The starting design is a 126-residue nanobody that sits against a largely helical face of its target, an HPr family phosphocarrier protein from Collinsella.

Target sequence: MIEFSHVISDAEGLHARPVALVASAVHPWESSVTVTCRGASTSARDLMGLMGLCARRGDELAVRVEGPDEEACAAALREVFTF

Starting nanobody: QVQLQESGGGLVAAGGSLRLSCAASGNISSINWMGWYRQAPGKERELVASILINGITTYADSVKGRFTISRDNAKNTVYLAMASLKPEDTAVYYCAAVSIDTVNWGRGPGSLEEYWGQGTQVTVSS

In silico complex, binder last:
Amino acid sequence: MIEFSHVISDAEGLHARPVALVASAVHPWESSVTVTCRGASTSARDLMGLMGLCARRGDELAVRVEGPDEEACAAALREVFTF
Amino acid sequence: QVQLQESGGGLVAAGGSLRLSCAASGNISSINWMGWYRQAPGKERELVASILINGITTYADSVKGRFTISRDNAKNTVYLAMASLKPEDTAVYYCAAVSIDTVNWGRGPGSLEEYWGQGTQVTVSS
């Protein structure tokens, strides 16, 4: 199990573009990826769920990666949490 | 819809090089990810290399330092440059793409669509 966090700096928050990037980046991996914001959690594979977090600039996203390929998955995901 | 066409496979001696190409056509504006998988006989399909729309690349440990993925946006083509090939690299190589249309989301999300090529055989003789 690997965890990391990211504070959103994008003025539009977790909008459609970063949601698509995150979901695309998680696609090739088998690990479970959970994103939590202000106590609400969703899978990084769930486009509706990510949009539904309604995360805004300044919010902290907690990312949990768990599975057989968790190290490679987490390394790849860290690269895309720059919004 | 998106169509993917692989090319560049073939027979090569160990230590040699090949360059695979994957040309995307159709409704390509929503492609966010492209990658190469391979499947050897009797083995599970595995990710070899991938490239995101923002240029971020990923490689399987078994090919790091030997394979390079790149994208030519003008040609909508992804390449896999394979060097220092080994017999264990023998497999059918498949191009794959993920499409997510973000332009028409409004308040609703788009869907994730996955596309596959038919595969190209790479055989590395010892």
């Amino acid at each position: 199990m690997i965890e990391f966090s990211h504070v959103i700096s994008d003025a539009e928050g977790l909008h459609a573009r970063p949601v698509a990037l995150v979901a695309s980046a998680v696609h090739p991996w088998e690990s479970s990826v959970t994103v939590t914001c202000r106590g609400a959690s969703t899978s990084a594979r769930d486009l509706m769920g990510l949009m539904g977090l309604c995360a805004r600039r300044g919010d902290e996203l907690a990312v949990r990666v768990e599975g057989p390929d968790e190290e490679a998955c987490a390394a790849a995901l860290r690269e895309v949490f720059t919004f | 819809q998106v169509q993917l066409q692989e090319s560049g496979g073939g027979l090569v001696a160990a230590g040699g090089s090949l360059r695979l190409s994957c040309a995307a056509s159709g409704n390509i504006s929503s492609i966010n990810w492209m990658g190469w998988y391979r499947q050897a006989p009797g083995k599970e399909r595995e990710l070899v290399a991938s490239i995101l729309i923002n240029g971020i690349t990923t490689y399987a440990d078994s090919v790091k330092g030997r394979f390079t993925i790149s994208r030519d946006n003008a040609k909508n083509t992804v390449y896999l440059a394979m060097a220092s090939l080994k017999p264990e690299d023998t497999a059918v190589y498949y191009c794959a793409a993920v499409s997510i249309d973000t332009v028409n989301w409004g308040r609703g999300p788009g869907s994730l669509e996955e596309y596959w090529g038919q595969g190209t055989q790479v055989t590395v003789s010892s």

All structures and outcomes are computed rather than measured, with shifts in binding reflecting how a prediction model rates each interface. Numbering is sequential along each chain and follows no antibody scheme.

The binder's CDR3 covers a hydrophobic patch: Ile100, Thr102, Trp105 and Pro109 together contact target Ala16, Val19, Ala20, Leu47, Met48 and Met51. Binder Val98 and Glu114 meet target His27, as does Trp33 of CDR1. In CDR2, Leu52 and Asn54 rest on target Leu21, while Ile56 reaches target Glu79 and Val80. Binder Thr58 and the framework's own Leu47 lie against Trp29 in a target loop. Each design is made from, and compared with, the best so far, called the incumbent.

The p.Leu52Arg + p.Ile100Leu changes are predicted to compromise affinity severely. In the incumbent, binder Leu52 lies on target Leu21, Ser24 and Ala25, and Ile100 on target Ala20 and Leu47. The variant cannot be placed reliably, so its contacts are unknown. A long, charged arginine plausibly suits this mostly nonpolar surface poorly, though either change could contribute.

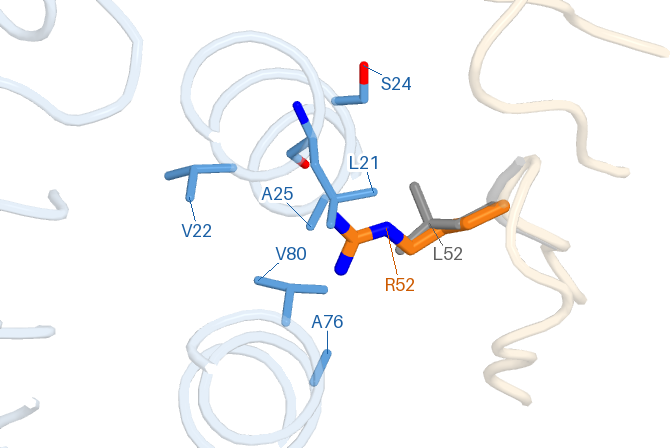
The p.Leu52Arg change is overlaid on the incumbent's pose near target Leu21, Ser24 and Ala25, with the old side chain gray, the new one orange and target residues blue. Only one of the repeated predictions is pictured each time, with dashes for its possible hydrogen bonds; the text goes by what most predictions agree on, which may be fewer bonds.

Modelling p.Asn32Ile + p.Gly110Arg suggests poorer binding. Binder Ile32 settles against target Ala20 and Ser24, which asparagine only grazes, while Arg110 lacks even glycine's faint contact with target Leu47. Elsewhere in CDR3, Pro109 and Leu112 gain contacts but Thr102 and Trp105 lose some, a rearrangement that may outweigh the new packing.

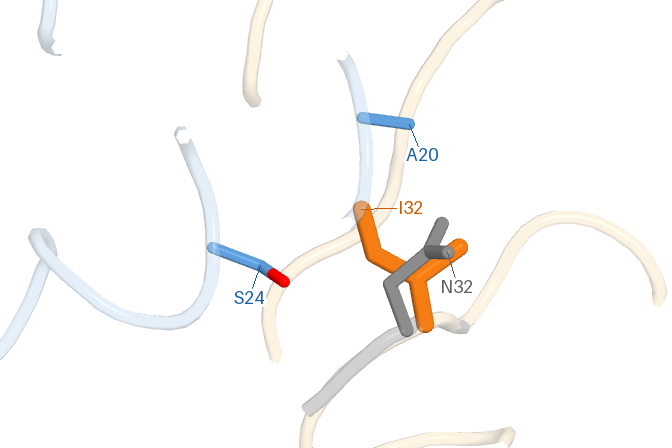
The p.Asn32Ile change is shown beside target Ala20 and Ser24.

For p.Leu52Arg + p.Thr58Ser, the predicted outcome is a large loss of affinity. No dependable pose emerges. Serine removes a methyl group from the binder residue that meets target Trp29. Arg52, now present in two poor designs, is the natural suspect, but it has not been tested alone.

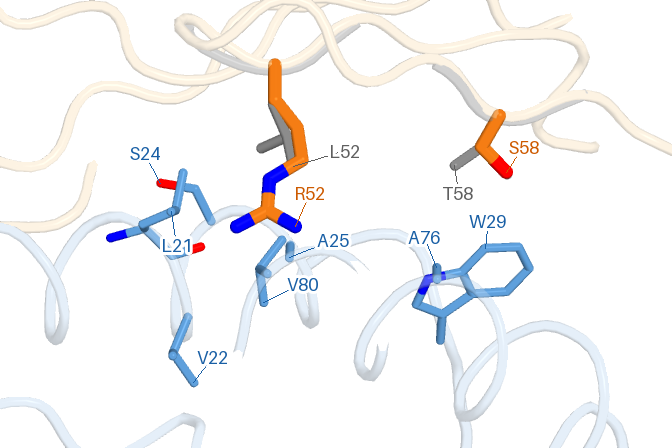
The p.Leu52Arg + p.Thr58Ser changes are overlaid on the incumbent's pose near target Leu21, Ala25 and Trp29.

If you make p.Gly110Lys, predicted binding stays about the same, and the incumbent stands. Lysine only brushes target Leu47, as glycine does, and binder Leu112 picks up target His27. Position 110 seems peripheral enough to hold a long, charged side chain without profiting from it.

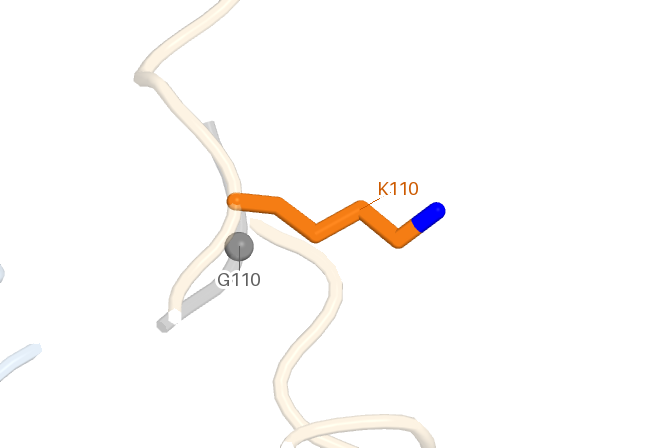
The p.Gly110Lys change is shown with no target residue near enough to draw.

The p.Leu52Thr + p.Leu112Ile variant, set against the incumbent, is predicted to be a far weaker binder. Its placement is uncertain. Threonine is shorter and more polar than leucine and may cover the target helix less well. Binder Leu112 starts with only glancing contacts to target Ala23, His27 and Leu47, but isoleucine's branching near the backbone could disturb CDR3.

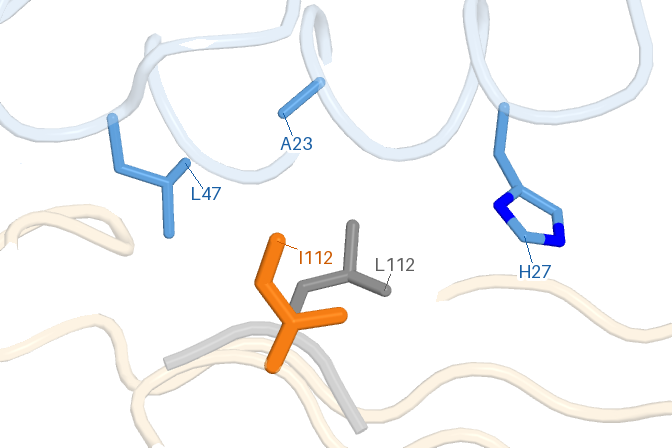
The p.Leu112Ile change is overlaid on the incumbent's pose near target Ala23, His27 and Leu47.

Following p.Leu52Pro + p.Ile100Leu, the nanobody is expected to bind much more weakly. There is no trustworthy pose to inspect. Proline lacks both leucine's reach toward target Leu21 and Ala25 and a backbone amide hydrogen, so it could distort CDR2 as well as shed contacts. The share due to Leu100 cannot be separated here.

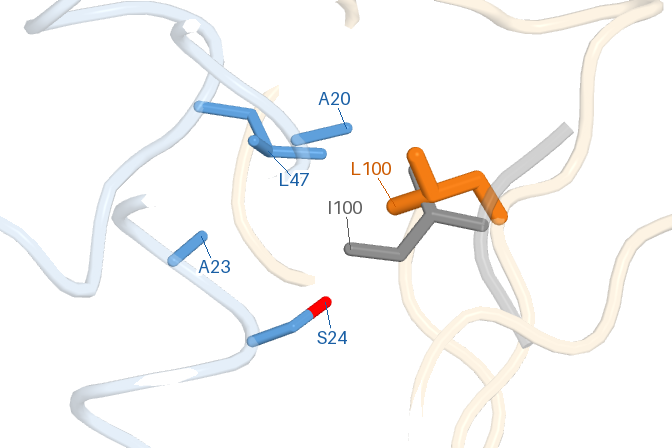
The p.Ile100Leu change is shown among target Ala20, Ala23, Ser24 and Leu47.

The p.Asn32Ile + p.Leu52Tyr changes sharply reduce predicted affinity. This design has no convincing pose, whereas the earlier one carrying Ile32 does. That casts suspicion on binder Tyr52, whose ring may be too bulky for leucine's place against target Leu21, Ser24 and Ala25.

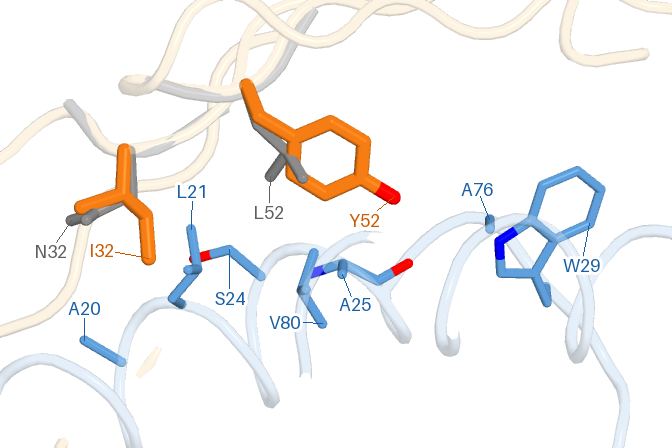
The p.Asn32Ile + p.Leu52Tyr changes are overlaid on the incumbent's pose near target Ala20, Leu21, Ser24 and Ala25.

Evaluating p.Asn32Pro + p.Trp105Val yields a prediction of much poorer binding. In the incumbent, binder Trp105 spans target Ala16, Val19, Leu47 and Met51, an area valine is probably too small to cover. Proline may also reshape CDR1 near target Ala20 and Ser24. Without a reliable pose, both explanations remain open.

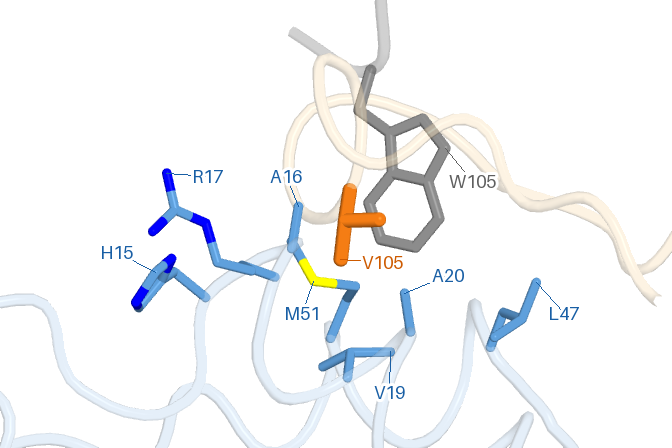
The p.Trp105Val change is overlaid on the incumbent's pose near target Ala16, Val19, Leu47 and Met51.

For p.Trp33Thr + p.Trp105Tyr, the prediction is a steep fall in affinity. Two broad binder rings are replaced at once, and the model cannot settle on a complex. Threonine is unlikely to match Trp33's coverage of target Ser24, His27 and Pro28, so we cannot tell whether tyrosine alone would serve at position 105.

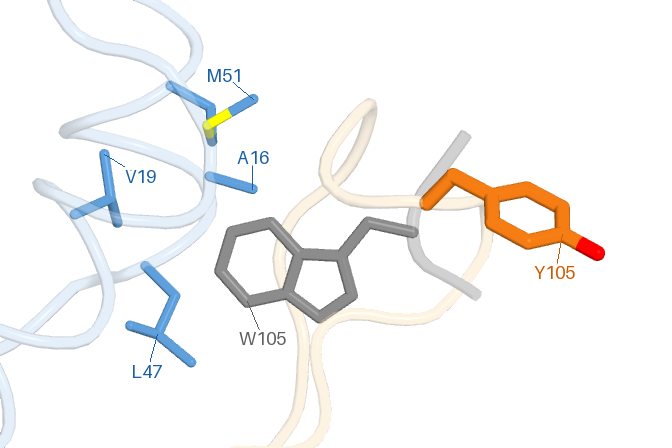
The p.Trp105Tyr change is overlaid on the incumbent's pose beside target Ala16, Val19, Leu47 and Met51.

If you make p.Ile53Thr + p.Thr102Tyr, modelled binding drops a long way. Beforehand, binder Ile53 just skims target Leu21, and Thr102 rests on target Ala16. Tyrosine might crowd that helix, or threonine might alter CDR2, but the new pose is too uncertain to say. The starting design remains the incumbent.

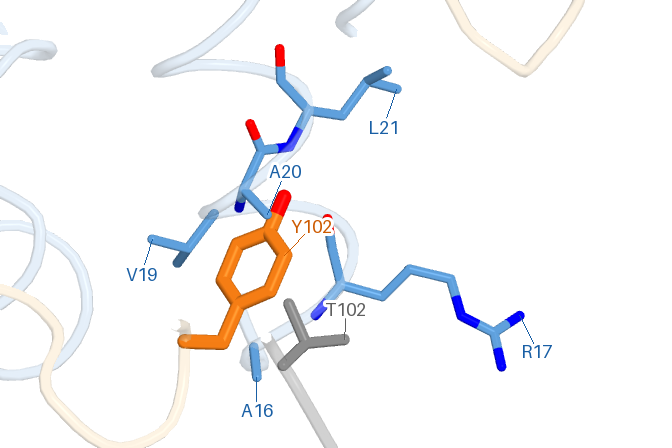
The p.Thr102Tyr change is overlaid on the incumbent's pose near target Ala16, Arg17 and Ala20.

The p.Thr58His + p.Gly108Tyr variant is a stronger predicted binder than the incumbent. Binder His58 keeps the contact with target Trp29, now ring against ring. Tyr108 reaches target Met48, where glycine has no lasting contact, and methionine generally packs well with aromatic rings. Binder Pro109 gains target Ala16 and Met51, while Thr102 and Trp105 give up Ala16 and Trp105 also leaves Val19. Either change may be responsible, and both are carried forward.

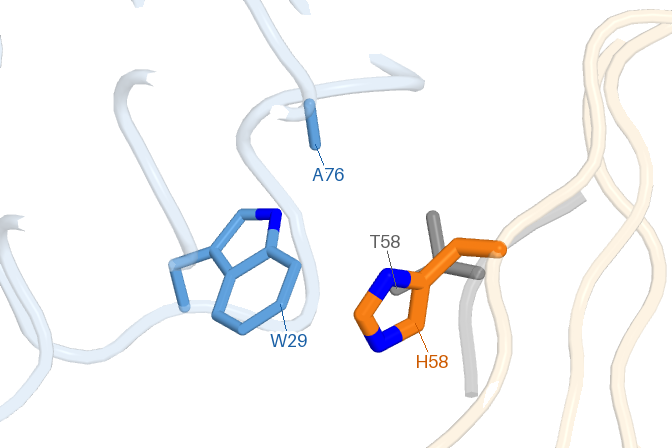
The p.Thr58His change is shown with target Trp29 and Ala76.

Following p.Ile100Leu alone, the nanobody is predicted to bind more weakly. Leucine still contacts target Ala20 and Leu47, although binder Trp33 loses target Ser24. The two side chains are isomers, so shape probably matters here beyond hydrophobicity. This change may also have contributed to the two earlier losses that include it.

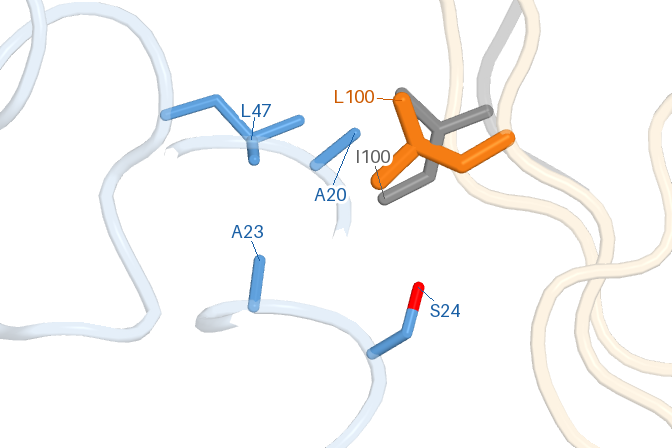
The p.Ile100Leu change is shown beside target Ala20, Ala23, Ser24 and Leu47.

The p.Ile100Val + p.Glu114Lys changes boost predicted affinity. Valine keeps target Ala20 and Leu47 and, like isoleucine but unlike leucine, branches at the beta carbon. Lys114 packs and hydrogen-bonds with target His27 just as glutamate does, which is plausible because histidine can donate or accept a hydrogen bond. Binder Trp33, Val98 and Leu112 gain packing with target His27, Ser24 and Ala23, respectively. The fit may be snugger, though neither change can be credited alone. Both join the incumbent.

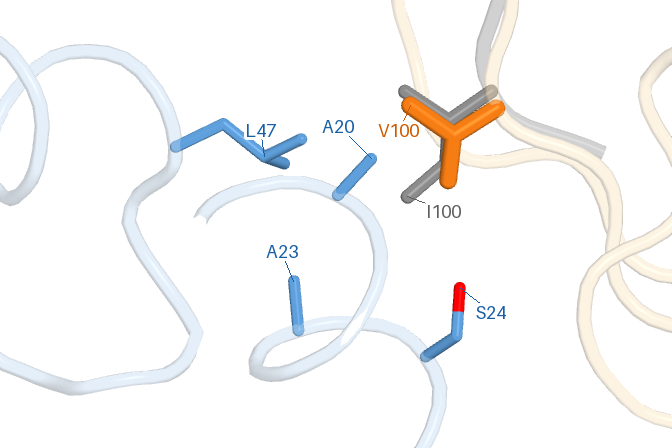
The p.Ile100Val change is shown among target Ala20, Ala23, Ser24 and Leu47.

Modelling p.Val98Ile + p.Lys114Tyr points to poorer binding. Binder Ile98 adds target Pro28 to valine's contacts with Ser24 and His27, while Tyr114 stays against His27 but loses the hydrogen bond. Binder Leu112 gains His27, Trp33 loses it, and framework Leu47 leaves Pro28. The missing bond or crowding by the larger residues could explain the decline, and neither change is kept.

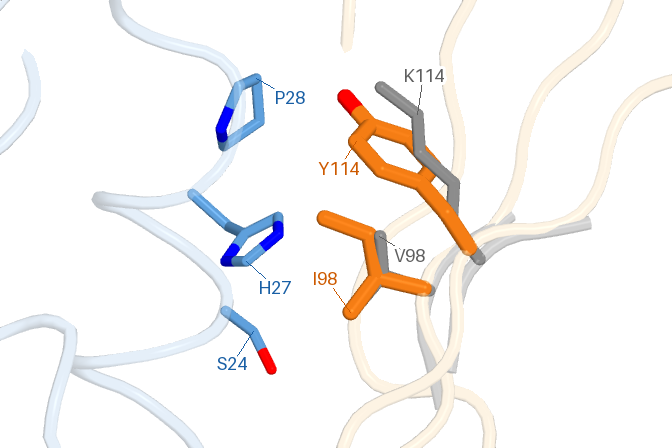
The p.Val98Ile + p.Lys114Tyr changes are shown with target Ser24, His27 and Pro28.

For p.Asn54Asp + p.Arg107Lys, the computed outcome is a large loss of affinity. Binder Asp54 still touches target Leu21, putting a charge against a nonpolar side chain, which may be costly. Lys107 loses arginine's slight contacts with target Ala16 and Met51, and the hydrogen bond from binder Lys114 to target His27 disappears. These modest differences do not fully explain so large a drop.

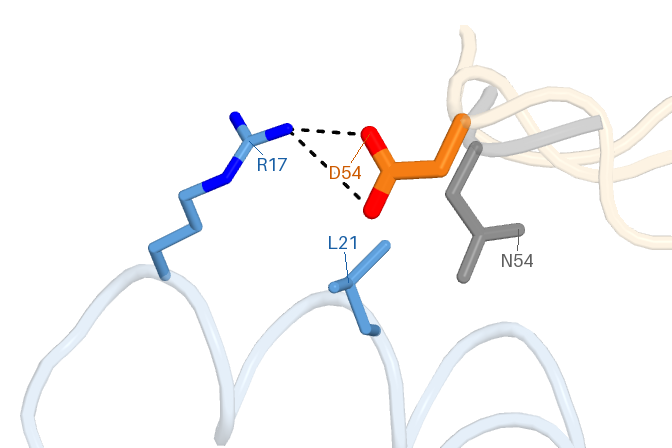
The p.Asn54Asp change is shown beside target Arg17 and Leu21.

If you make p.Ile56Phe, predicted binding goes up. Where isoleucine meets target Glu79 and Val80, phenylalanine lies across Ala75, Ala76 and Glu79, and the small alanines probably leave room for a flat ring. Binder Asn54 trades its contact with target Leu21 for a hydrogen bond to the Glu79 backbone, and Asn32 gains packing with target Leu21 and Ser24. This single change earns the credit and is kept.

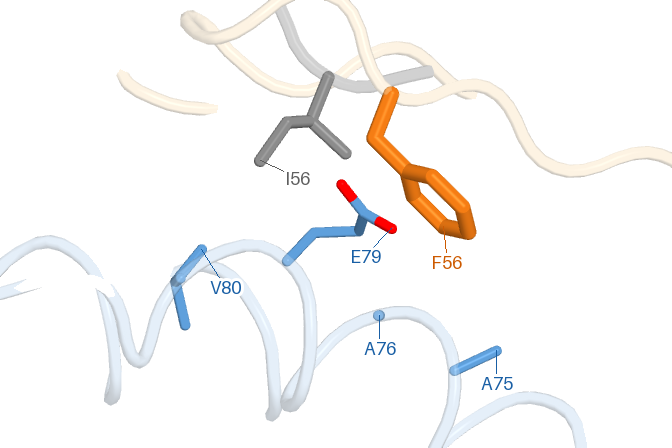
The p.Ile56Phe change is shown with target Ala75, Ala76, Glu79 and Val80.

The best design overall carries p.Ile56Phe + p.Thr58His + p.Ile100Val + p.Gly108Tyr + p.Glu114Lys. It is predicted to bind far better than the starting nanobody, and its interface is modelled with confidence.

Final sequence: QVQLQESGGGLVAAGGSLRLSCAASGNISSINWMGWYRQAPGKERELVASILINGFTHYADSVKGRFTISRDNAKNTVYLAMASLKPEDTAVYYCAAVSVDTVNWGRYPGSLEKYWGQGTQVTVSS

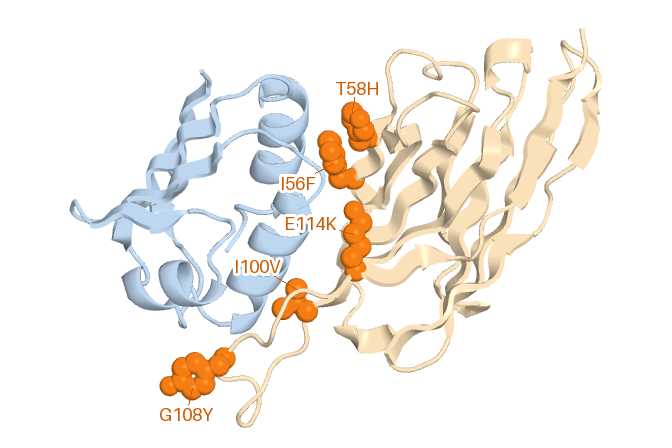
The final complex is shown with the target pale blue, the binder pale orange and the side chains that differ from the start as orange spheres.

The predictions favor a binder that covers this target's helices with closely fitted nonpolar side chains and adds a few hydrogen bonds. In CDR3, that means a beta-branched residue at 100 against target Ala20 and Leu47, with Pro109 spanning the hydrophobic patch and Tyr108 beside it, on target Met51 in the final model. Target His27 is surrounded by binder Trp33, a compact Val98 and a hydrogen-bonding partner at 114. In CDR2, the favored arrangement has Leu52 on target Ala25, a neutral Asn54 bonding to the Glu79 backbone, Phe56 over Ala75 and Ala76, and His58 against Trp29. Of the retained changes, only Phe56 has its benefit shown in isolation.

The predictions argue against leucine at binder position 100. On the less direct evidence of paired changes, they also disfavor replacing Leu52, shrinking Trp33 or Trp105, placing tyrosine at 102 or aspartate at 54, and giving up the hydrogen bond to target His27.